The target is the FeS cluster biogenesis domain-containing protein from Pseudomonadota.

Target sequence (its residues carry no prefix below): MFKITPEAAMQIKKNNTDNLPLRVAAKYEEDGSIHYGMGFDDRGLDEDITIKSEGIDIVIEASSIPILNDTTLDYAKLDGDDQSFIFINPKDPNYKAPTE

Starting antibody, heavy chain (H:) and light chain (L:), each numbered sequentially: VH: EVQLQQSGPELVQPGASVKISCKTSGYTSNLIYMHWVKQSHGKSLEWIGGINLKTDKTSYKQSFKDKATLTVDKSSSTAYMELNSLTSEDSAVYYCATYGGAYWGQGTLVTVSA VL: DILLTQSPAILSVSPGERVSFSCRASQSVSFMFHWFQQRINGSPRLLIEYADKLASGIPSRFSGSGSGTDFTLTINSVESEDIADYYCQQQFLNPRTFGSGTKLEIK

The two are predicted to dock like this:
């Protein structure tokens, strides 16, 4: 199941000035890597799945469900000194588990 | 089956204000946000801002913060945009749109006479 | 603000030809990207949503591709009713922005 961390939820609430559901999507690229997408959205397709995590309404693009299963959206430092949204997905060939 | 019906064209003098309405009809329970878009003659579309139809929270493009005011009357399912201190640069067609751009109003022509 | 650069400004093609419209974003907009058609005196009409999904009621000759920063709208076989302006739009960050448009002309 897809979920978000409390840290991600806090940052999502800050960014969500329009108070809209969060849409998430993912797809495989030609080289086997996964590209992730997110954005605030007032449109839902009939086949999409809606969940709630950490008080956030999340719309998951239907074609993304197999990719995003067991994925966690976090807000943390991954490189450099800037925080960003990070998709933690064990199925991603570019995945690096957190050291801590 | 959602329809957006906008108020009719406006011919106004510089310095005046205009209030454009956008009435929603049909099966509207899933609509949560109304966008407003400007299109000057022969030019591209420009997002003005939007309003959450449930919470009344607004967001504006910075260049429109002092120009436009967005409101909604939930009892009549009507959204409004007021444009103040009009100049010739405000002459344009104005659209409302909702549901991620799946539904658009027919447009309201505003002409600011010289 | 995220700048969307559409190219070319004008496409002039013969009926039945395949045509492609280009839009480049100044930063990634992921999949939060749409294409609209606007015929003369008409309101914008949603063609492609989320980069590559055909909107309801749109003919299958239209398709979209791309992600991130580079996006393409394609009409497989142009028909006379496709004479219109075409706009890309991003919905990733506010302010939401549109490209400058590409005018499709039929020779």
């Amino acid at each position: 199941m897809f979920k978000i961390t409390p840290e991600a939820a806090m940052q999502i609430k800050k960014n969500n000035t329009d108070n809209l559901p969060l849409r998430v999507a993912a797809k495989y690229e030609e080289d086997g890597s996964i590209h992730y997408g997110m954005g605030f959205d007032d449109r839902g397709l009939d086949e999409d799945i809606t969940i709630k995590s950490e008080g956030i309404d999340i719309v998951i693009e239907a074609s993304s469900i197999p990719i995003l299963n067991d994925t966690t959206l976090d807000y943390a430092k991954l490189d450099g000194d800037d925080q960003s949204f990070i998709f933690i997905n064990p199925k991603d060939p570019n995945y690096k588990a957190p050291t801590e | 089956e959602v329809q957006l019906q906008q108020s009719g064209p406006e011919l106004v003098q510089p310095g005046a204000s205009v209030k454009i309405s956008c009435k929603t009809s049909g099966y509207t329970s899933n609509l949560i946000y109304m966008h407003w878009v400007k299109q000057s003659h022969g030019k591209s579309l420009e997002w003005i801002g939007g309003i959450n139809l449930k919470t009344d929270k607004t967001s504006y493009k910075q260049s429109f913060k002092d120009k436009a005011t967005l409101t909604v009357d939930k009892s009549s399912s009507t959204a409004y945009m007021e444009l103040n201190s009009l100049t010739s640069e405000d002459s344009a067609v104005y659209y409302c749109a909702t549901y991620g751009g799946a539904y658009w109003g027919q447009g309201t022509l505003v002409t600011v006479s010289a | 603000d995220i700048l969307l650069t559409q190219s070319p400004a004008i496409l002039s093609v013969s009926p039945g030809e395949r045509v492609s419209f280009s839009c480049r974003a100044s930063q990634s907009v992921s999949f939060m990207f749409h294409w609209f058609q606007q015929r003369i005196n008409g309101s914008p009409r949603l063609l492609i949503e989320y980069a590559d999904k055909l909107a309801s009621g749109i003919p299958s000759r239209f398709s979209g591709s791309g992600s991130g920063t580079d996006f393409t709208l394609t009409i497989n076989s142009v028909e006379s009713e496709d004479i219109a302006d075409y706009y890309c739009q991003q919905q990733f960050l506010n302010p939401r922005t549109f490209g400058s448009g590409t005018k499709l002309e039929i020779k």

All structures and binding outcomes described here come from a structure prediction model; none is measured.

## Step 1: H:33 and H:98

The substitutions are H:Tyr33→Arg and H:Thr98→His. H:Tyr33 hydrogen-bonds to target Asp18 and packs against Asp18, Leu20 and Asp42; H:Thr98 only grazes Asp42. The predicted effect of the pair on binding is strongly negative, and the incumbent stays. H:Arg33 forms a salt bridge with Asp18 but no longer packs on Asp42, and H:His98 touches nothing steadily. Probably the new charge does not repay the lost aromatic packing.

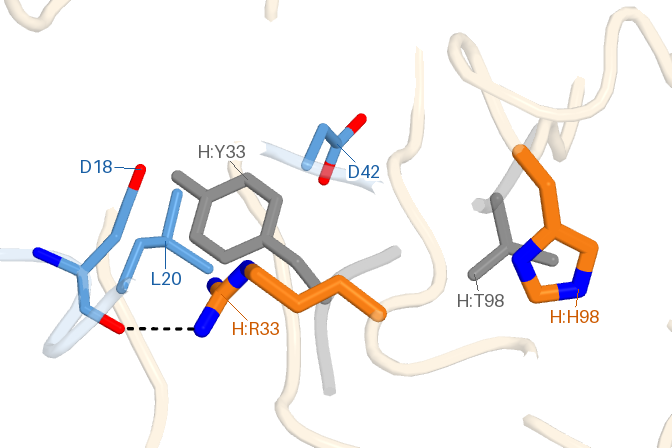
Close-up of H:Tyr33→Arg and H:Thr98→His near target Asp18, Leu20 and Asp42 (old side chains gray, new ones orange, target blue). These views use one predicted model apiece and draw its polar contacts as dashes; a bond that most other predictions lack is treated as absent in the text.

## Step 2: H:32, H:33, L:32 and L:52

Four substitutions arrive together: H:Ile32→Tyr, H:Tyr33→Ala, L:Met32→Phe and L:Asp52→Ser. H:Ile32 packs on Leu20, Pro21 and Asp42, H:Tyr33 sits as before, L:Met32 lies on Gly39 and Asp41, and L:Asp52 pairs with Lys27. What is modelled in this case appears to impair binding to the target severely; the incumbent stays. H:Tyr32 and L:Phe32 find new neighbors, but H:Ala33 keeps only Leu20 and L:Ser52 holds nothing. The shrunken side chain at H:33 and the lost charge at L:52 are plausible causes.

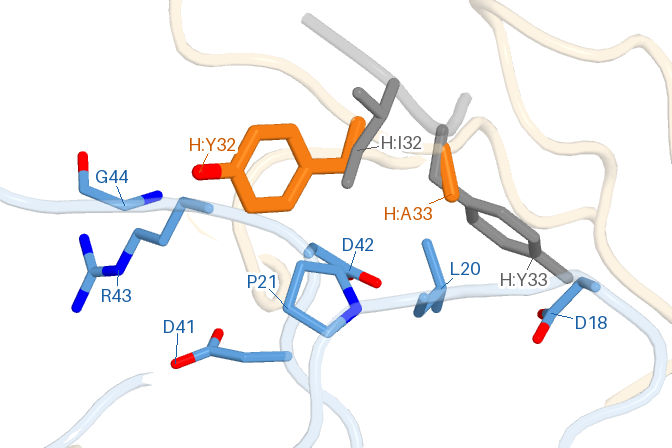
Close-up of H:Ile32→Tyr and H:Tyr33→Ala near target Asp18, Leu20, Pro21, Asp41, Asp42, Arg43 and Gly44.

## Step 3: L:50 and L:92

The substitutions are L:Tyr50→Trp and L:Phe92→Met. L:Tyr50 packs on Arg23, Asp41, Arg43 and Leu45, and hydrogen-bonds to Asp41 and to the backbone of Arg43; L:Phe92 makes slight contact with Met38. Predicted affinity for the target after both changes: reduced, so the incumbent stays. L:Trp50 still packs on Arg23 and Asp41 but loses both hydrogen bonds, while L:Met92 sits much as L:Phe92 did. The bulkier ring seems a poor substitute for tyrosine's polar contacts.

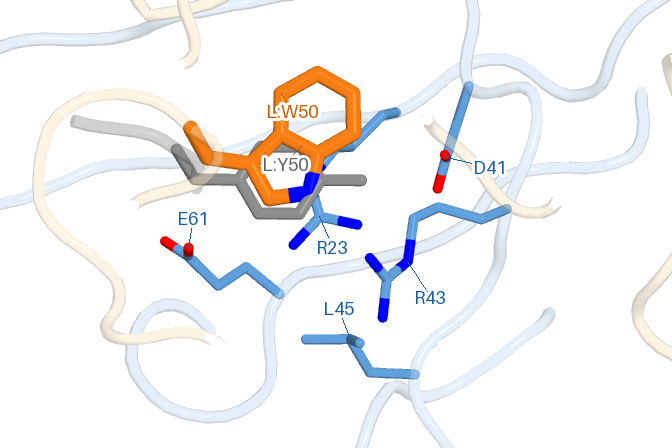
Close-up of L:Tyr50→Trp near target Arg23, Asp41, Arg43, Leu45 and Glu61.

## Step 4: L:30 and L:50

Here L:Ser30→Glu joins L:Tyr50→Asn. L:Ser30 lies loosely beside Tyr36, Gly37 and Met38; L:Tyr50 has the contacts given in step 3. In this binder, the pair is predicted to reduce binding greatly, and the incumbent stays. L:Glu30 remains loosely placed, whereas L:Asn50 has no steady target contact. Asparagine is probably too small to replace the tyrosine's reach and ring.

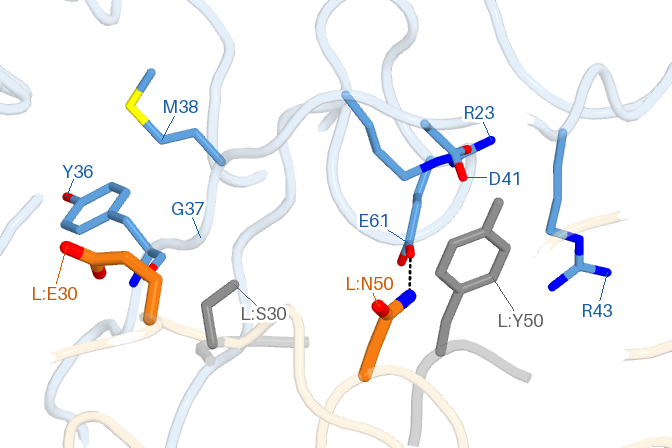
Close-up of L:Ser30→Glu and L:Tyr50→Asn near target Arg23, Tyr36, Gly37, Met38, Asp41, Arg43 and Glu61.

## Step 5: H:33, H:57, L:30 and L:52

The set is H:Tyr33→Thr, H:Lys57→His, L:Ser30→Ala and L:Asp52→Tyr. H:Tyr33 bonds to and packs on Asp18, L:Asp52 pairs with Lys27, and H:Lys57 and L:Ser30 sit at the margins, near Thr17 and the Tyr36–Met38 strand. Binding-wise, the variant is predicted to be badly impaired; the incumbent stays. H:Thr33 makes only glancing contact, and L:Tyr52 trades the Lys27 salt bridge for a hydrogen bond to Glu61. Lost bulk at H:33 and lost charge at L:52 may both matter.

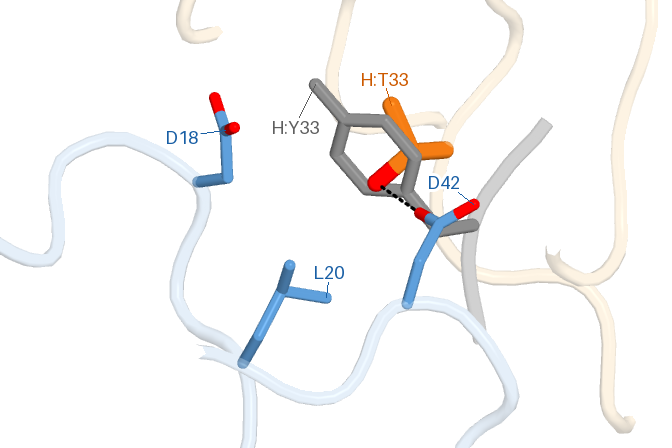
Close-up of H:Tyr33→Thr near target Asp18, Leu20 and Asp42.

## Step 6: H:29, H:32, H:58 and L:53

The substitutions are H:Ser29→Tyr, H:Ile32→Pro, H:Thr58→Ala and L:Lys53→Arg. H:Ile32 covers Leu20, Pro21 and Asp42, and L:Lys53 packs on and pairs with Glu61; the other two have no steady contact. The predicted effect of the set on binding is negative, so the incumbent stays. H:Pro32 touches nothing steadily. L:Arg53 pairs with Asp48 and Glu61 but comes close to target Arg23, a like charge. The lost apolar packing at H:32 is one likely cost.

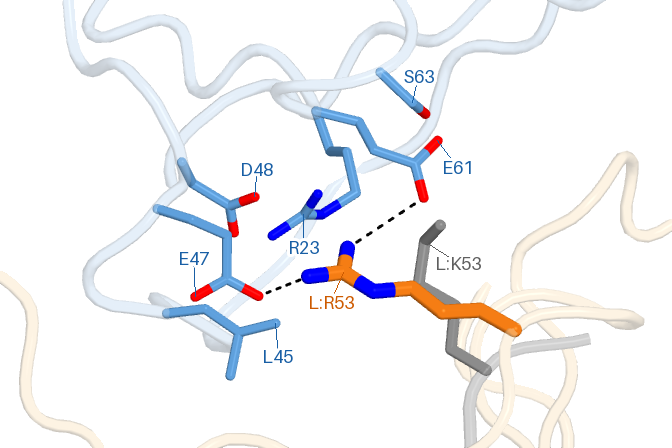
Close-up of L:Lys53→Arg near target Arg23, Leu45, Glu47, Asp48, Glu61 and Ser63.

## Step 7: H:99, L:30, L:32 and L:92

H:Tyr99→Trp, L:Ser30→Val, L:Met32→His and L:Phe92→Leu are tried together. H:Tyr99 packs on Arg43, hydrogen-bonds to the backbone of Gly44, and through its own backbone bonds to Asp42; L:Met32 packs on Gly39 and Asp41, with L:Ser30 and L:Phe92 peripheral. What is modelled appears to impair binding to the target severely, and the incumbent stays. The model settles on no reliable placement, so the contacts cannot say which change is responsible.

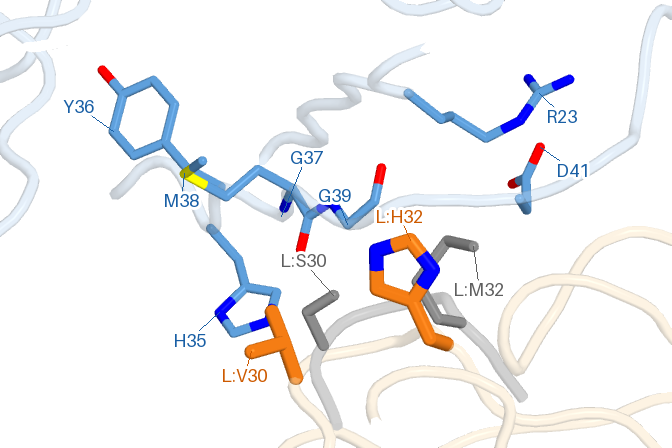
Close-up of L:Ser30→Val and L:Met32→His near target Arg23, His35, Tyr36, Gly37, Met38, Gly39 and Asp41.

## Step 8: H:52 and L:52

The substitutions are H:Asn52→Thr and L:Asp52→Glu. H:Asn52 hydrogen-bonds to the backbone of Asp18 and Asn19; L:Asp52 pairs with Lys27. Predicted affinity for the target after both: reduced, and the incumbent stays. H:Thr52 keeps the bond at Asp18 but not at Asn19, while L:Glu52 preserves the salt bridge. The missing hydrogen bond may contribute, though L:Tyr50 also stops packing on Arg43.

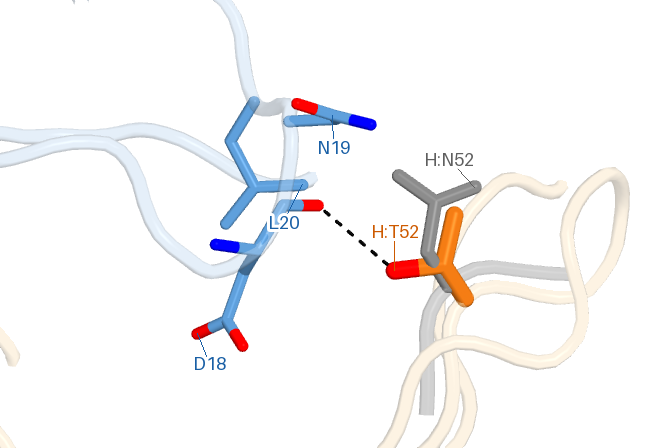
Close-up of H:Asn52→Thr near target Asp18, Asn19 and Leu20.

## Step 9: H:99 and L:91

This step pairs H:Tyr99→Phe with L:Gln91→Leu. H:Tyr99 has the Asp42, Arg43 and Gly44 contacts described in step 7; L:Gln91 hydrogen-bonds to Asp41. In this binder, the pair is predicted to reduce binding, so the incumbent stays. H:Phe99 keeps its backbone bond to Asp42 and its packing on Arg43 but loses the bond to Gly44, and L:Leu91 merely packs on Asp41. Both changes remove a polar group, which probably suits this charged region poorly.

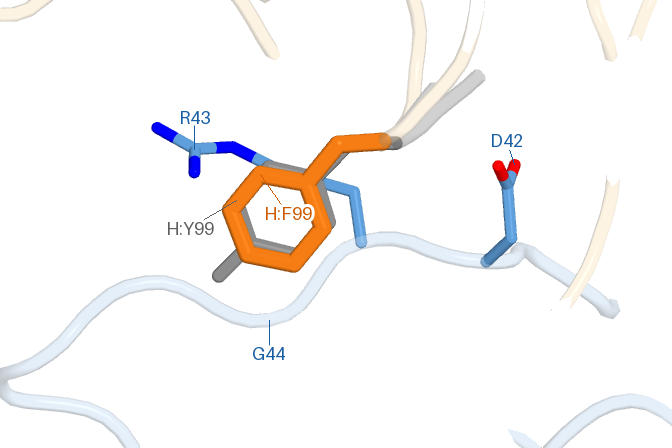
Close-up of H:Tyr99→Phe near target Asp42, Arg43 and Gly44.

## Step 10: H:99 and L:91

The same positions change again, as H:Tyr99→Asn and L:Gln91→Arg. The residues replaced are those of step 9, with the same contacts. Binding-wise, the variant is predicted to be improved, and both substitutions carry forward into a new incumbent. H:Asn99 retains all three contacts of the tyrosine, and L:Arg91 forms a salt bridge with Asp41. Opposite charge facing the aspartate is a likely benefit, although the two changes are not separated.

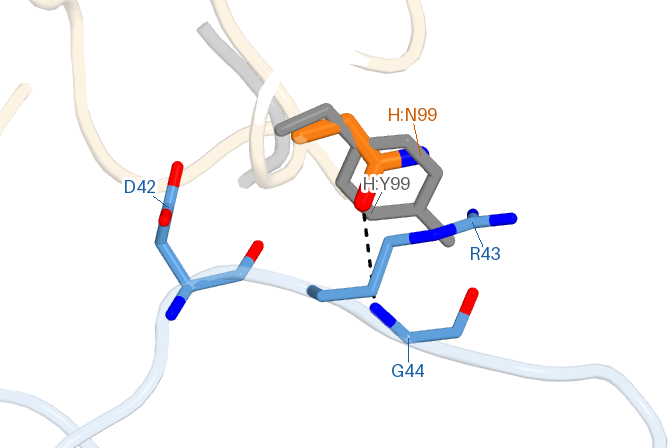
Close-up of H:Tyr99→Asn near target Asp42, Arg43 and Gly44.

## Step 11: H:32 and H:33

The substitutions are H:Ile32→His and H:Tyr33→Asn. H:Ile32 still packs on Leu20, Pro21 and Asp42, and H:Tyr33 on Asp18, Leu20 and Asp42, with its hydrogen bond to Asp18. The predicted effect of the pair on binding is strongly negative; the incumbent stays. H:His32 only brushes Asp42, and H:Asn33 packs on Asp42 alone. Two more polar side chains probably cover the apolar Leu20 and Pro21 badly.

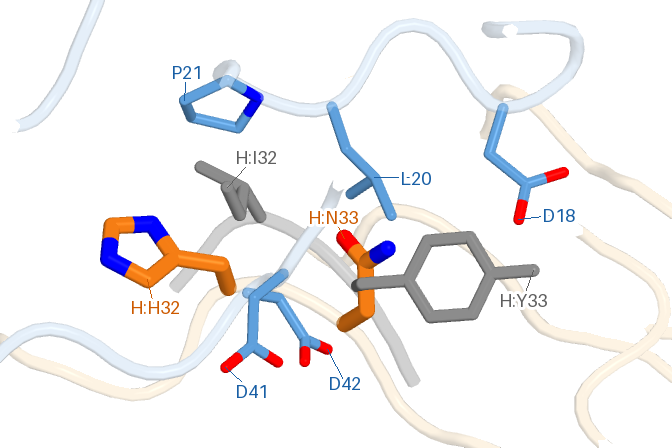
Close-up of H:Ile32→His and H:Tyr33→Asn near target Asp18, Leu20, Pro21, Asp41 and Asp42.

## Step 12: H:55, H:99, L:53 and L:91

H:Thr55→Asp and L:Lys53→Arg accompany two reversions, H:Asn99→Tyr and L:Arg91→Gln. H:Thr55 lies near Asn19, L:Lys53 pairs with Glu61, H:Asn99 holds Asp42, Arg43 and Gly44, and L:Arg91 pairs with Asp41. What is modelled appears to impair binding to the target severely, so the incumbent stays. H:Asp55 gains a hydrogen bond to Asn19 and L:Arg53 keeps its salt bridge, but H:Tyr99 now only packs on Arg43, and L:Gln91 makes hydrogen bonds without a charge. Losing the positive charge at L:91 is a likely part of the cost.

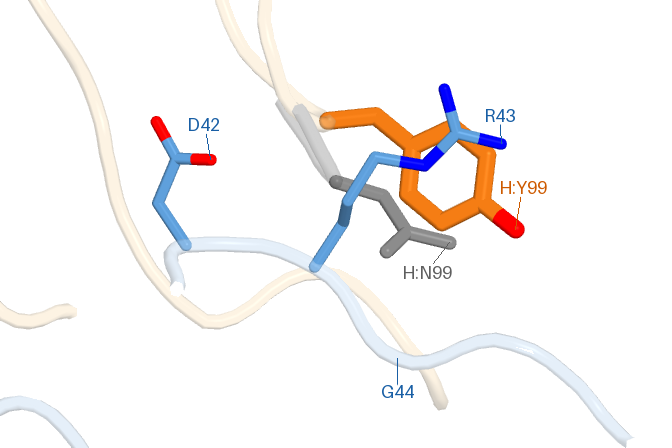
Close-up of H:Asn99→Tyr near target Asp42, Arg43 and Gly44.

## Step 13: H:32, H:33, H:55 and H:100

The set is H:Ile32→Gln, H:Tyr33→Phe, H:Thr55→Val and H:Gly100→Ala. The first two positions cover Leu20 and its neighbors, H:Thr55 skims Asn19, and the backbone of H:Gly100 hydrogen-bonds to Asp42. Predicted affinity for the target after the set: reduced; the incumbent stays. H:Phe33 keeps the tyrosine's packing without its hydrogen bond, H:Val55 and H:Ala100 add packing, but H:Gln32 reaches only Pro21. A polar side chain there is a plausible weakness.

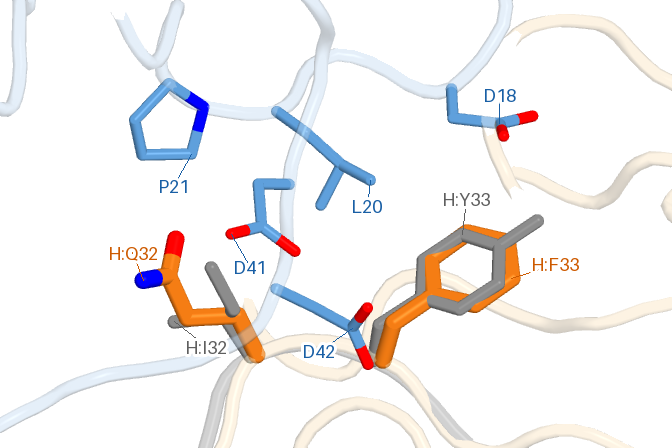
Close-up of H:Ile32→Gln and H:Tyr33→Phe near target Asp18, Leu20, Pro21, Asp41 and Asp42.

## Step 14: L:31 and L:50

The substitutions are L:Phe31→Pro and L:Tyr50→Asp. L:Phe31 packs on Ala25, Lys27, His35 and Gly37; L:Tyr50 packs on Arg23, Asp41, Arg43 and Leu45 and hydrogen-bonds to Arg23 and Asp41. In this binder, the pair is predicted to reduce binding greatly, and the incumbent stays. No trustworthy placement emerges, so contacts offer no explanation; losing two aromatic rings at once may be involved.

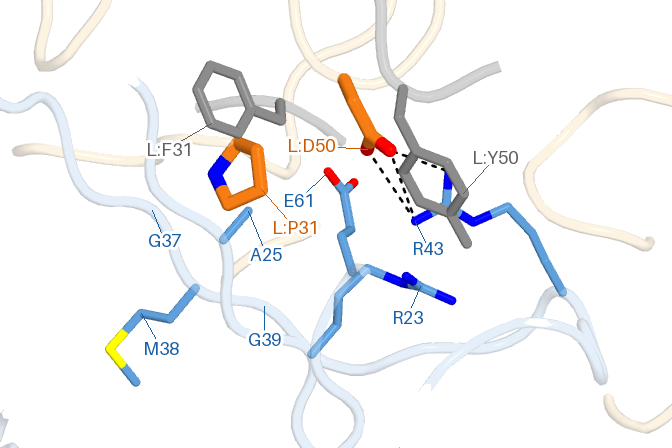
Close-up of L:Phe31→Pro and L:Tyr50→Asp near target Arg23, Ala25, Gly37, Met38, Gly39, Arg43 and Glu61.

## Step 15: H:56, L:31 and L:55

H:Asp56→Arg, L:Phe31→Ile and L:Ala55→Val are combined. L:Phe31 packs on the strand residues named in step 14, while H:Asp56 and L:Ala55 have no steady target contact. Binding-wise, the variant is predicted to be improved, and all three substitutions carry forward. L:Ile31 packs only on Gly37, H:Arg56 still touches nothing steadily, and L:Val55 just reaches Arg43. These contacts do not explain the gain.

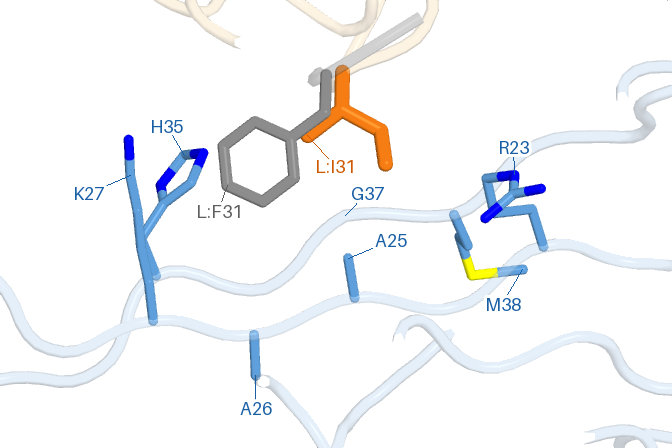
Close-up of L:Phe31→Ile near target Arg23, Ala25, Ala26, Lys27, His35, Gly37 and Met38.

## Step 16: H:33 and H:98

The substitutions are H:Tyr33→His and H:Thr98→Asp. H:Tyr33 keeps its hydrogen bond to Asp18 and its packing on Asp18, Leu20 and Asp42; H:Thr98 skims Asp42. The predicted effect of the pair on binding is strongly negative, so the incumbent stays. The complex has no dependable modelled placement. An added aspartate near Asp42 would bring like charges together, a possible but unproven cause.

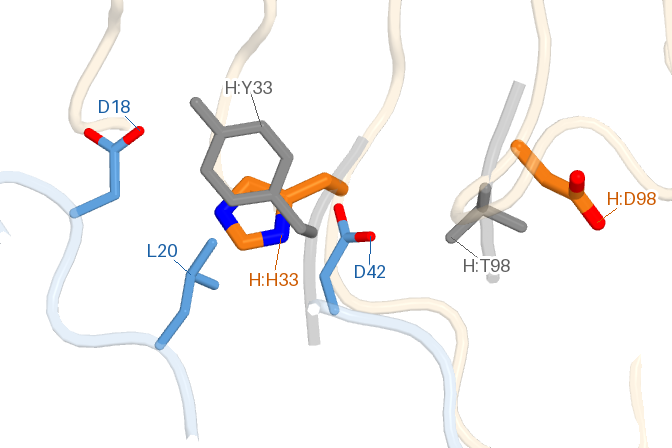
Close-up of H:Tyr33→His and H:Thr98→Asp near target Asp18, Leu20 and Asp42.

## Step 17: H:55, H:98 and L:50

This step combines H:Thr55→Ile, H:Thr98→Val and L:Tyr50→Ala. The two threonines lie lightly against Asn19 and Asp42, while L:Tyr50 packs on Arg23, Asp41 and Arg43 and hydrogen-bonds to Arg23 and Asp41. What is modelled appears to impair binding to the target severely; the incumbent stays. H:Ile55 gains packing on Asn19, but L:Ala50 has only a faint contact with Glu61. The lost ring and hydroxyl at L:50 are the likeliest cost.

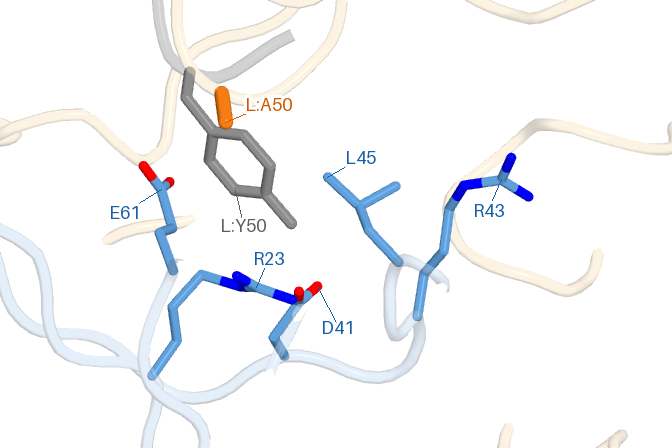
Close-up of L:Tyr50→Ala near target Arg23, Asp41, Arg43, Leu45 and Glu61.

## Step 18: H:32, H:33, L:51 and L:96

The substitutions are H:Ile32→Leu, H:Tyr33→Met, L:Ala51→Ile and L:Arg96→Tyr. The heavy-chain pair covers Leu20, Pro21, Asp18 and Asp42, L:Ala51 has no steady contact, and L:Arg96 pairs with Asp18. Predicted affinity for the target after the set: improved, and all four substitutions carry forward. H:Leu32 and H:Met33 keep their predecessors' packing, though the H:33 hydrogen bond goes and L:Tyr96 scarcely meets Asp18. L:Arg91 now also pairs with Asp42. Retained apolar packing fits the result, but no single change can be credited.

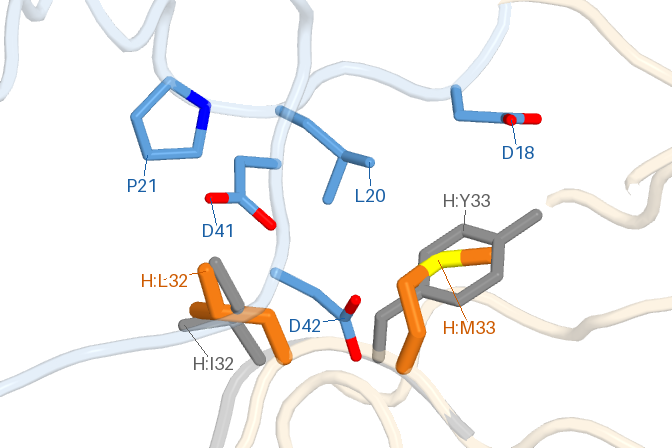
Close-up of H:Ile32→Leu and H:Tyr33→Met near target Asp18, Leu20, Pro21, Asp41 and Asp42.

## The resulting design

The incumbent left by step 18 is the overall best, and is predicted to bind far better than the starting antibody.

Final antibody, heavy and light chains: VH: EVQLQQSGPELVQPGASVKISCKTSGYTSNLLMMHWVKQSHGKSLEWIGGINLKTRKTSYKQSFKDKATLTVDKSSSTAYMELNSLTSEDSAVYYCATNGGAYWGQGTLVTVSA VL: DILLTQSPAILSVSPGERVSFSCRASQSVSIMFHWFQQRINGSPRLLIEYIDKLVSGIPSRFSGSGSGTDFTLTINSVESEDIADYYCQQRFLNPYTFGSGTKLEIK

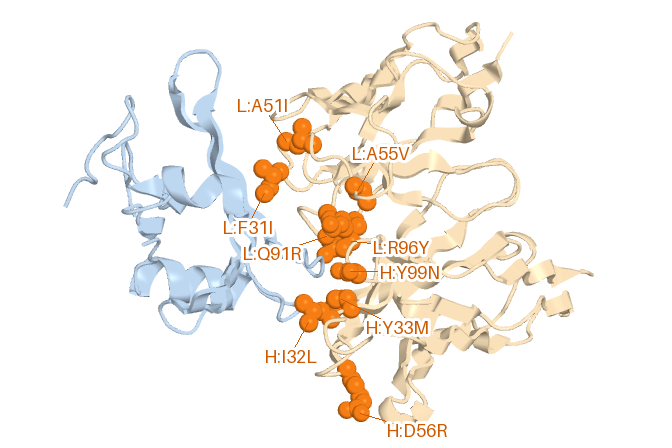
The whole final complex, target pale blue and binder pale orange, with side chains that differ from the start as orange spheres.

## What this target wants from a binder

The predictions favor apolar bulk over Leu20 and Pro21. At H:32, isoleucine and leucine serve, while tyrosine, histidine, proline and glutamine appear only in losing sets. At H:33, tyrosine or methionine fits; small, polar or charged replacements all accompany large predicted losses, and phenylalanine a lesser one.

Around Asp41 and Asp42, a positive side chain at L:91 is favored, and asparagine at H:99 can keep the contacts with Asp42, Arg43 and Gly44. L:50 is best left as tyrosine: tryptophan, asparagine, aspartate and alanine all come with losses. L:Asp52 suits Lys27 and L:Lys53 suits Glu61, and even the like-charged replacements tried there occur only in losing sets. H:Asn52 is also worth keeping for its hydrogen bond to the Asp18 backbone.

L:31 accepts isoleucine, but proline there coincides with a lost placement. Extra packing at H:55 never rescues a variant, and changes at H:98 always accompany large losses. Because every step combines substitutions, these are leanings of the predictions, not isolated effects.